The binder covers a helix and a neighbouring strand of a BolA family transcriptional regulator from Halobacteria, a surface that mixes arginines with hydrophobic side chains. The binder is a nanobody, and both chains are numbered sequentially, without an antibody numbering scheme.

Target: MESQEVSERIESEMPDADVEVVEEDHEDERSDGAHFGVVVVSDGFEGMSRVDRHRAVYDALGEAMGGEIHAVEIRARTHDEAEG

Starting nanobody: EVQLQASGGGLVQPGGSLRLSCAASGITSSDYLMSWYRQAPGKQREVVATIYGPYFLDYQDSVEGRFTISRDMAKNTVYLQMNSLKPEDTAVYFCNAEVSGPPTQNYWGQGTQVTVSS

Co-folded model of the target and the binder:
Amino acid sequence: MESQEVSERIESEMPDADVEVVEEDHEDERSDGAHFGVVVVSDGFEGMSRVDRHRAVYDALGEAMGGEIHAVEIRARTHDEAEG
Amino acid sequence: EVQLQASGGGLVQPGGSLRLSCAASGITSSDYLMSWYRQAPGKQREVVATIYGPYFLDYQDSVEGRFTISRDMAKNTVYLQMNSLKPEDTAVYFCNAEVSGPPTQNYWGQGTQVTVSS
Repeated sequence: MESQEVSERIESEMPDADVEVVEEDHEDERSDGAHFGVVVVSDGFEGMSRVDRHRAVYDALGEAMGGEIHAVEIRARTHDEAEG
Repeated sequence: EVQLQASGGGLVQPGGSLRLSCAASGITSSDYLMSWYRQAPGKQREVVATIYGPYFLDYQDSVEGRFTISRDMAKNTVYLQMNSLKPEDTAVYFCNAEVSGPPTQNYWGQGTQVTVSS
């Protein structure tokens, strides 16, 4: 799965979100799936607990989790949290 | 009854390593976030590392690259591998489970002391 597809899945479920995706490990030849660093900035996270923010992003990635995506380092923040 | 049992703390020299464990029992949902927090004397408790499911990770900037959080789904246990330890890492470390629901539920383990001293 490519990093653009990761960002597109998240943006589809969270159209207000600014999403940045970086592929962190591209040299793994065992086909264990991809590792991504993902930053999601959305004011929709305002008032959400940390578990609910993580679940929202996890659900946006859907069935790719555990198969095509092996690991994600995730940061889910509001615009205020990201800038300051 | 939800119970979190943290262990693995100790005394190490700067540059050393420790591995913390947090065994969870009694959580009936797979929809929960596990975190390690730490609290140094006279300071507020702060989040250090977080894992949601087996793959969603987050780290405090000061520990990124040095600490690794992981989860053993079969043992229902979360680990914090702490490498390149520094004196400023000295604190009581607590594991936390945040379970989604109305309302969100938080559970805390007993603290385990980590001391990094030359």

At the outset, the binder's CDR1 and CDR3 face the target helix near Arg50 and Val51, while CDR2 lies against that helix and pairs with the strand at Val72 and Ile74. All structures are computer models, and the effects on binding are predicted from them rather than measured.

Substitutions are always in the binder. Each mutant is built on and compared with the template, the best design so far.

## Mutant 1: Leu33 and Tyr52

Leu33, which rests against target Arg50, Val51 and His54, goes to Lys, and Tyr52, which covers target Val51, His54, Arg55 and Tyr58, goes to Trp. The pair is predicted to weaken binding, and no reliable complex emerges. Lysine may be repelled by Arg50, or tryptophan may crowd the helix.

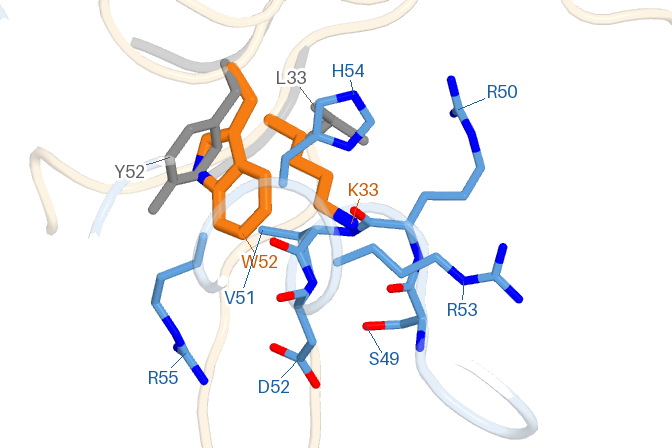
Leu33 to Lys and Tyr52 to Trp, laid onto the template's pose near target Arg50, Val51 and His54, with old side chains gray, new ones orange and target residues blue. The close-ups each come from a single predicted structure, whose polar contacts are dashed; the description keeps to bonds found in a majority of the models.

## Mutant 2: Asp31

Asp31, salt-bridged to target Arg55, goes to Gln. Compared with the template, this is predicted to preserve affinity. Glutamine finds no lasting partner, so the bridge seems dispensable, as exposed ion pairs often are.

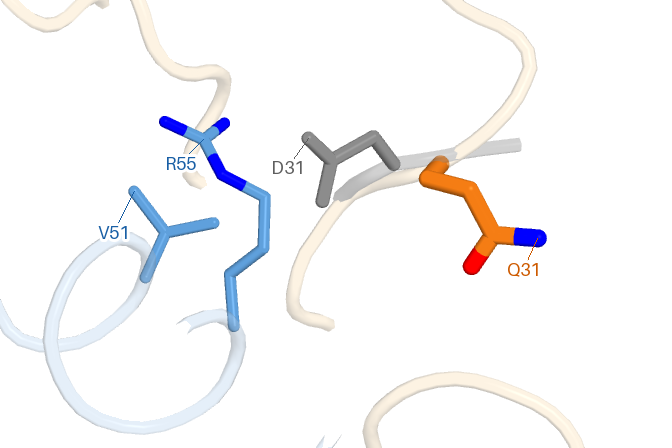
Asp31 to Gln, with target Val51 and Arg55.

## Mutant 3: Val99

Val99, which only grazes target Val51, goes to Phe. The way I read the prediction, this is a non-event for binding. The ring stays just as peripheral, probably adding little buried surface, and binder Asp58 and Tyr59 lose their bonds to target Arg75 without evident cost.

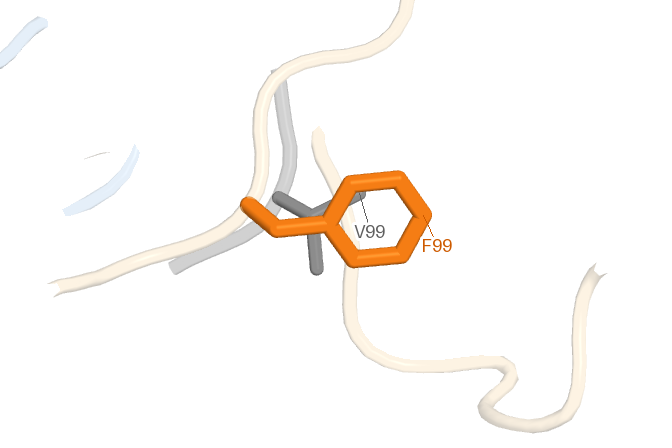
Val99 to Phe, with no target residue close enough to draw.

## Mutant 4: Glu98 and Ser100

Glu98 to Trp replaces a residue that hydrogen-bonds to target Ser49 and the backbone of Arg50 and Val51. Ser100 to Asn replaces one bonded to target Asp52 and Arg55. Modelling suggests poorer binding, with no dependable placement of the nanobody. I suspect the lost backbone bonds, though the substitutions come together.

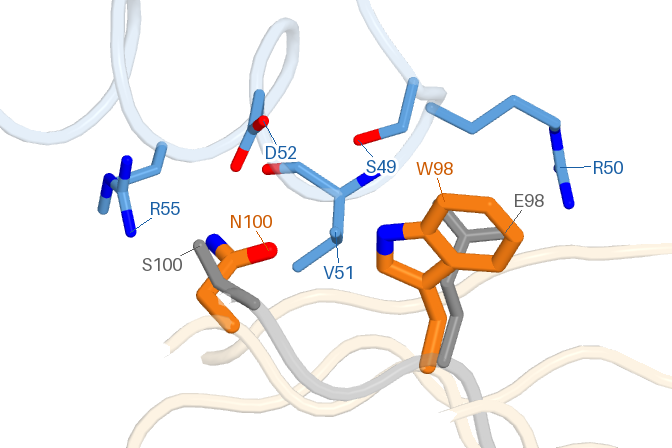
Glu98 to Trp and Ser100 to Asn, laid onto the template's pose beside target Ser49, Arg50, Val51, Asp52 and Arg55.

## Mutant 5: Glu98

Glu98, with its bonds to target Ser49, Arg50 and Val51, now goes to Leu alone. This weakens predicted binding and leaves the docking uncertain. The carboxylate probably caps the start of the target helix, accepting hydrogen bonds from free backbone amides, which neither leucine nor tryptophan can do.

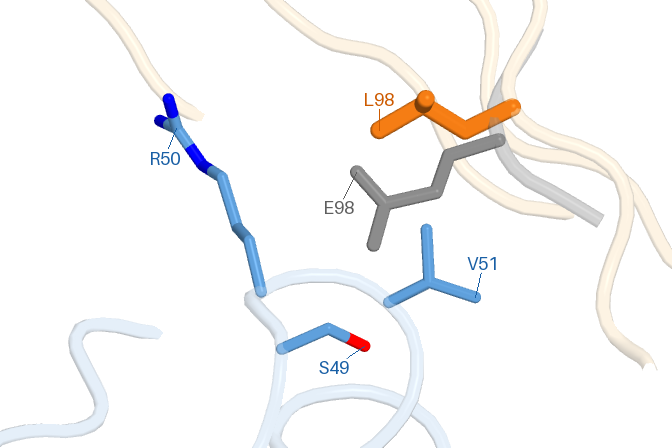
Glu98 to Leu, with target Ser49, Arg50 and Val51.

## Mutant 6: Tyr52

Tyr52, lying across target Val51, His54, Arg55 and Tyr58, goes to Leu. Affinity is predicted to match the template's. Leucine gives up Val51 but keeps the rest, while binder Asp58 trades target Arg75 for His54. Apparently a suitable hydrophobic side chain can stand in for the ring.

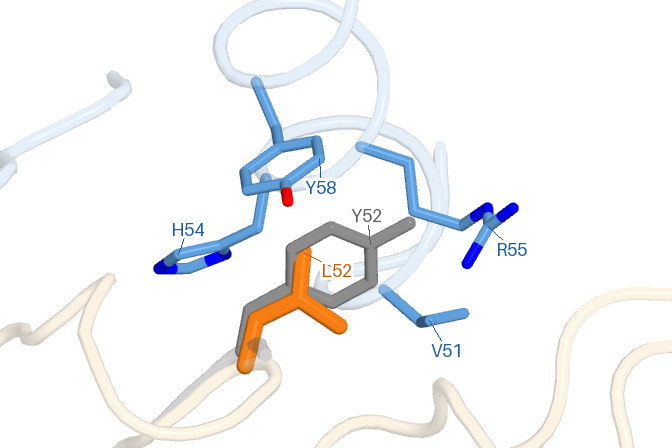
Tyr52 to Leu, with target Val51, His54, Arg55 and Tyr58.

## Mutant 7: Tyr32 and Tyr59

Tyr32, at the fringe of target Val51, goes to Ser. Tyr59, which leans on target Glu73 and bonds through backbone to Arg75, goes to Phe. I see the computed result as neutral for binding. Ser32 remains marginal and Phe59 keeps both interactions, suggesting that the hydroxyl at 59 is unnecessary.

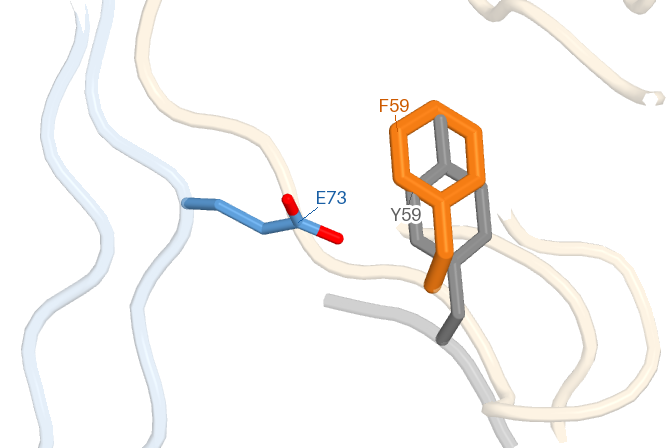
Tyr59 to Phe, with target Glu73.

## Mutant 8: Phe56 and Ser100

Phe56, nestled among target Val57, Tyr58, Leu61, Met65, Val72 and Ile74, goes to Tyr. Ser100, bonded to target Asp52 and Arg55, goes to Asp. The calculation suggests poorer binding and yields no convincing complex. Burying a hydroxyl in that greasy pocket could be costly, as could placing a carboxylate beside Asp52.

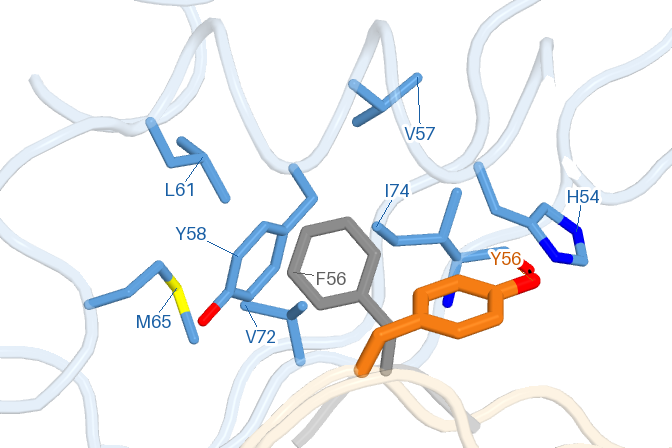
Phe56 to Tyr, with target Val57, Tyr58, Leu61, Met65, Val72 and Ile74.

## Mutant 9: Asp31 and Tyr55

Asp31, the partner of target Arg55, goes to Lys. Tyr55, which touches target Met65, Gly66 and His70 and pairs with the Val72 backbone, goes to Arg. Together they have no appreciable effect on predicted binding. Lys31 merely brushes the target, while the new arginine contacts His70 and Ala71 and keeps the Val72 bond. The backbone at binder position 55 may matter more than its side chain.

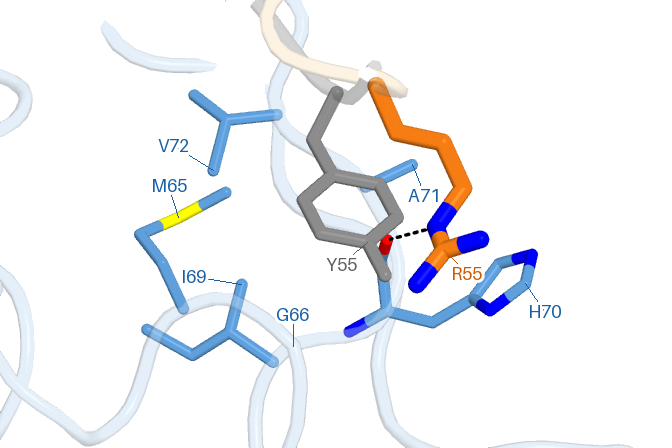
Tyr55 to Arg, with target Met65, His70, Ala71 and Val72.

## Mutant 10: Gly53 and Leu57

Gly53, which has no stable target contact, goes to Lys, and Leu57, backbone-paired with target Val72 and Ile74, goes to Met. Compared with the template, the pair is predicted to enhance affinity greatly, and this mutant becomes the template.

Lys53 now lies against target Tyr58, Met57 keeps the strand pairing, and binder Thr50 gains target His54, although binder Asp31, Tyr55 and Phe56 each shed some packing. Lysine's long aliphatic stem plausibly covers aromatic surface that glycine left bare, but neither substitution is tested alone.

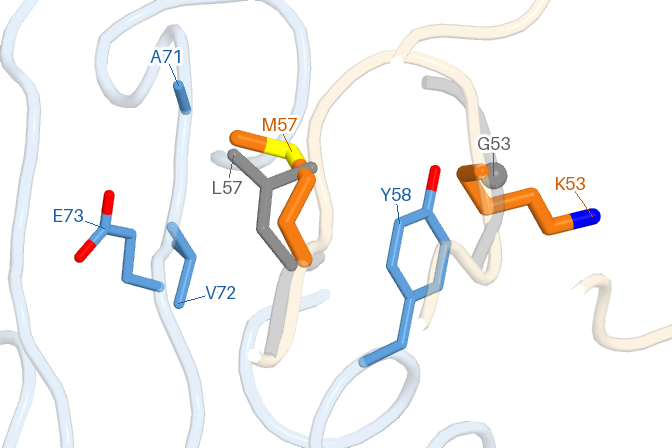
Gly53 to Lys and Leu57 to Met, with target Tyr58, Ala71, Val72 and Glu73.

## Mutant 11: Tyr52 and Phe56

Tyr52 to Asn and Phe56 to Leu change the residues that cover the target helix and fill the pocket beside Val72 and Ile74. As I read the model, this is a large loss for binding, with no settled orientation. Asparagine may be too small and polar for the helix face, and leucine may underfill the pocket.

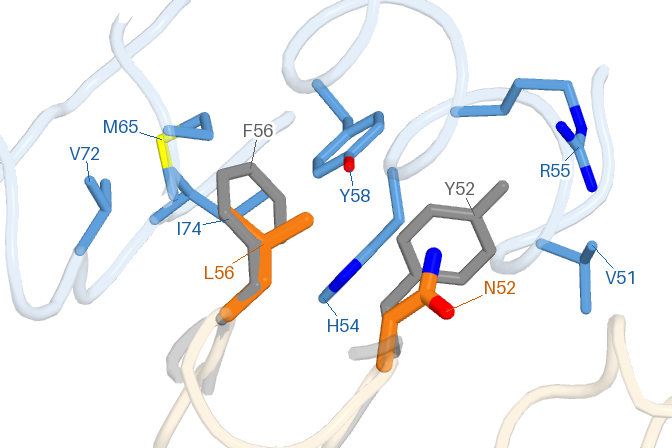
Tyr52 to Asn and Phe56 to Leu, with target His54, Tyr58, Met65, Val72 and Ile74.

## Mutant 12: Tyr52 and Asp58

Tyr52, on the target helix, goes to Asp, and Asp58, which touches target Ile74 and forms a salt bridge with Arg75, goes to Phe. Modelling suggests much poorer binding and cannot position the nanobody reliably. The pair puts charge on a largely nonpolar patch and removes it near an arginine, and either could be responsible.

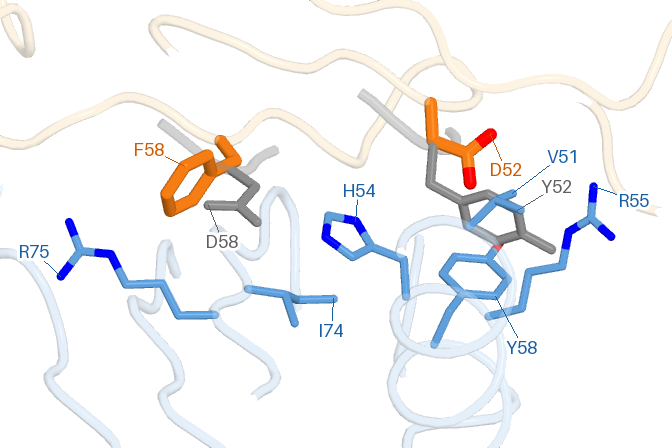
Tyr52 to Asp and Asp58 to Phe, with target His54, Tyr58, Ile74 and Arg75.

## Mutant 13: Ser35

Ser35, in only light contact with target Arg50 in this template, goes to Pro. This is predicted to weaken binding. Proline makes no persistent contact, and binder Thr50 loses target Arg50 and His54. Lacking an amide hydrogen, proline may distort the binder strand next to Thr50.

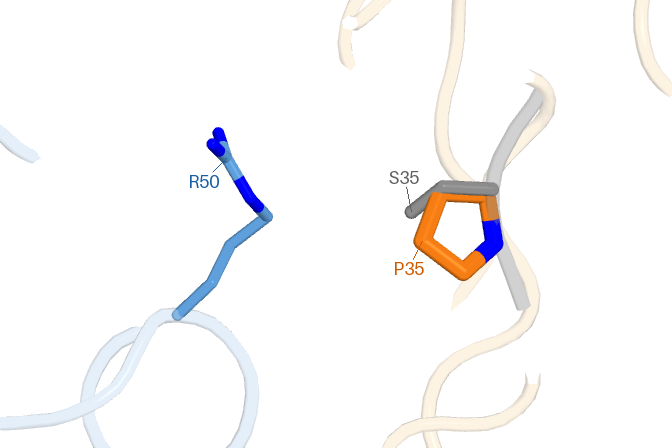
Ser35 to Pro, with target Arg50.

## Mutant 14: Val99

Val99, still at the edge of target Val51, goes to Ser. Predicted affinity falls far below the template's, and no credible complex forms. Target contacts do not explain this. Since phenylalanine was tolerated earlier, a hydrophobic residue here may support CDR3 from within.

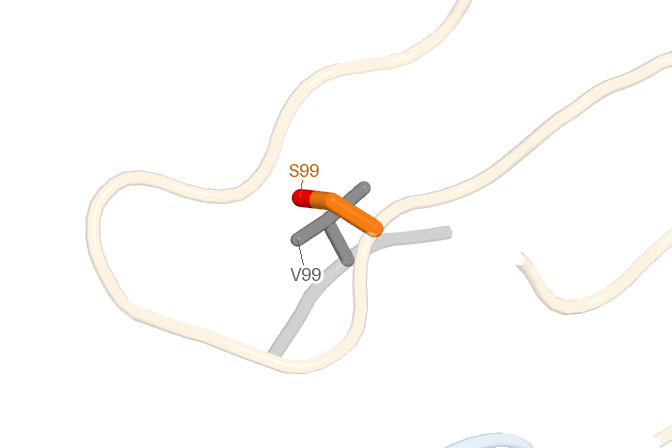
Val99 to Ser, with no target residue near enough to show.

## Mutant 15: Met57 and Glu98

Met57, paired with the target strand, goes to Val, and Glu98, bonded to the backbone of target Arg50 and Val51, goes to Phe. To my eye, the prediction is a heavy loss for binding, with the docking unresolved. Removing the helix cap could suffice, as with leucine, so valine's share is unknown.

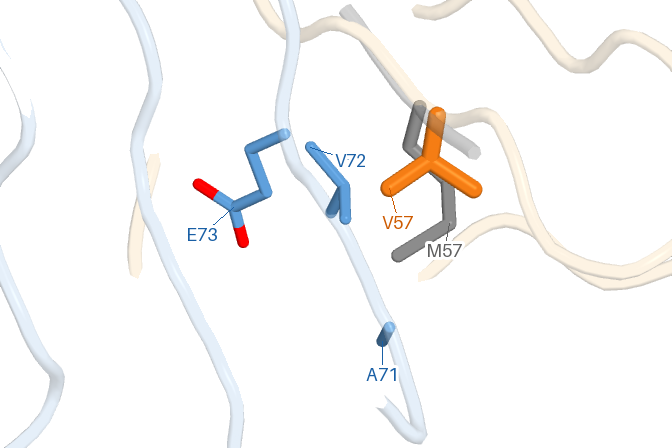
Met57 to Val, with target Ala71, Val72 and Glu73.

## Mutant 16: Asp58

Asp58, against target Ile74 and salt-bridged to Arg75, goes to Glu. The calculation suggests better binding, and this mutant becomes the template. Glutamate hydrogen-bonds to target His54, lies along Ile74 and Arg75, and forms its salt bridge with Arg77 instead. The extra methylene seems to give the same charge a more useful reach.

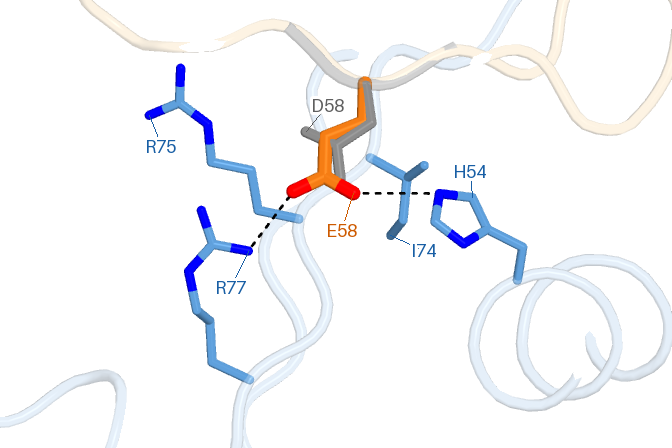
Asp58 to Glu, with target His54, Ile74, Arg75 and Arg77.

## Mutant 17: Tyr52 and Thr104

Tyr52, spanning the target helix from Val51 to Tyr58, goes to Met, and Thr104, resting on target Ser49, goes to Gln. The pair weakens predicted binding. Met52 loses Val51, and Gln104 hydrogen-bonds to Ser49. Leucine also lost Val51 without penalty, so the contacts offer no clear explanation.

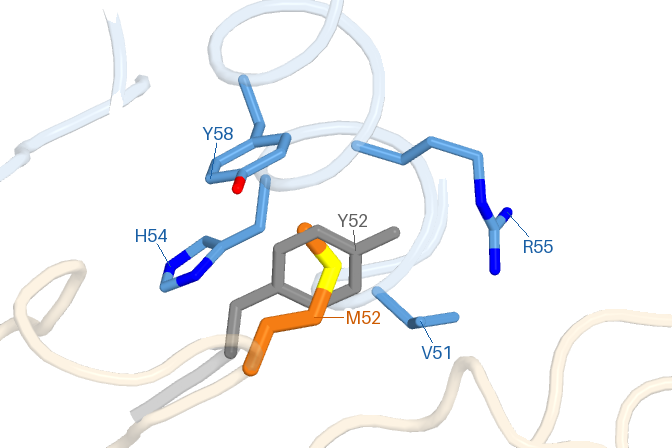
Tyr52 to Met, with target Val51, His54, Arg55 and Tyr58.

## Mutant 18: Leu33 and Ser100

Leu33, against target Arg50, Val51 and His54, and Ser100, bonded to target Asp52 and Arg55, both go to Ala. This is predicted to preserve the template's affinity, which is therefore kept as the reference design. Both alanines touch only Val51, and binder Glu58 switches its bridge from target Arg77 to Arg50. The lost contacts seem dispensable, or are offset by the rearrangement.

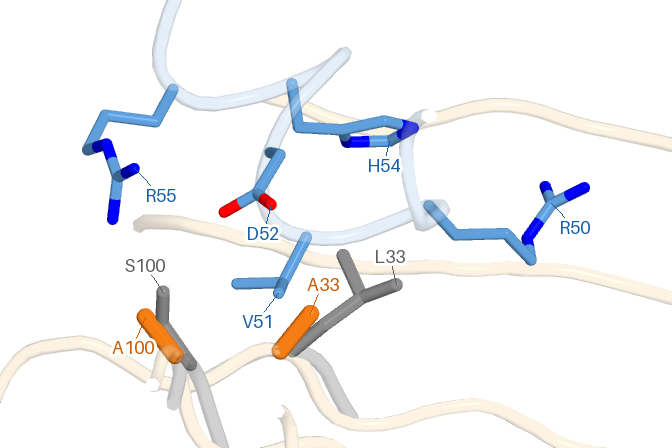
Leu33 to Ala and Ser100 to Ala, with target Arg50, Val51, Asp52, His54 and Arg55.

## Mutant 19: Ser35

Ser35, now hydrogen-bonded to target Arg50, goes to Tyr. The way I see it, this is a predicted loss for binding. The ring lies against Arg50, and binder Glu58 gains a bridge to that arginine, but binder Thr50 and Glu98 lose their bonds to it. Like proline, tyrosine seems to disturb the surrounding network.

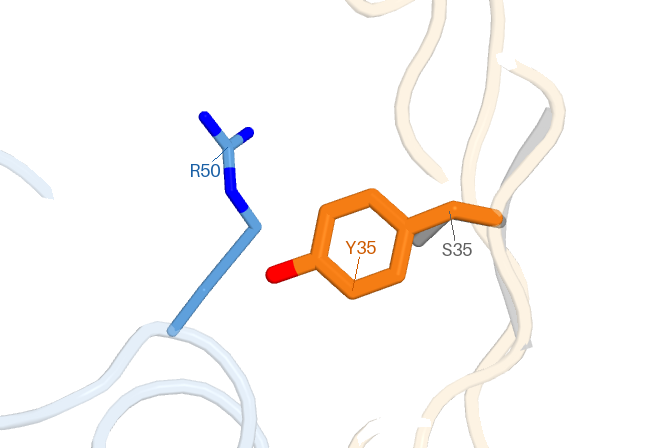
Ser35 to Tyr, with target Arg50.

## What the target wants

The best design is mutant 16, carrying Gly53 to Lys, Leu57 to Met and Asp58 to Glu. It is predicted to bind far better than the starting nanobody, with moderate confidence in the modelled interface.

Final nanobody: EVQLQASGGGLVQPGGSLRLSCAASGITSSDYLMSWYRQAPGKQREVVATIYKPYFMEYQDSVEGRFTISRDMAKNTVYLQMNSLKPEDTAVYFCNAEVSGPPTQNYWGQGTQVTVSS

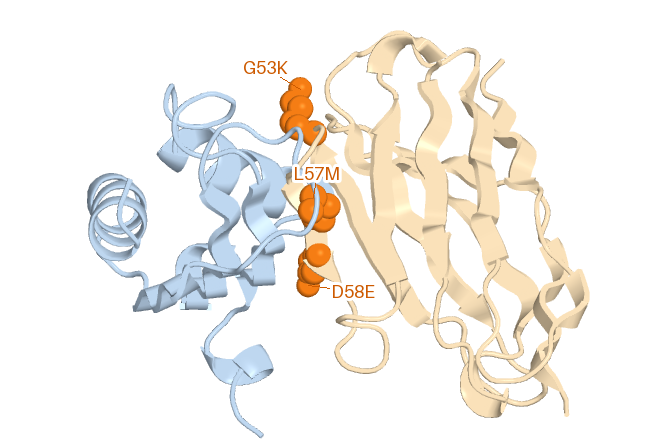
The final complex, with the target pale blue, the binder pale orange and the side chains that differ from the start as orange spheres.

The predictions favor a CDR2 that pairs its backbone with target Val72 and Ile74 and sets Phe56 into the pocket between helix and strand. They favor Tyr, or possibly Leu, at binder position 52, Lys53 together with Met57, and a glutamate at 58 that reaches target His54 and Arg77. At the start of the target helix, they favor Glu98 as a cap, a small Ser35 beside target Arg50, and a hydrophobic residue at binder position 99.

Binder positions 31, 32 and 55 look permissive, and 33 and 100 accept alanine together. The models argue against hydrophobic replacements for Glu98, Pro or Tyr at 35, and Ser at 99. Polar residues at 52 and changes to Phe56 also look risky, though these appear only alongside other substitutions.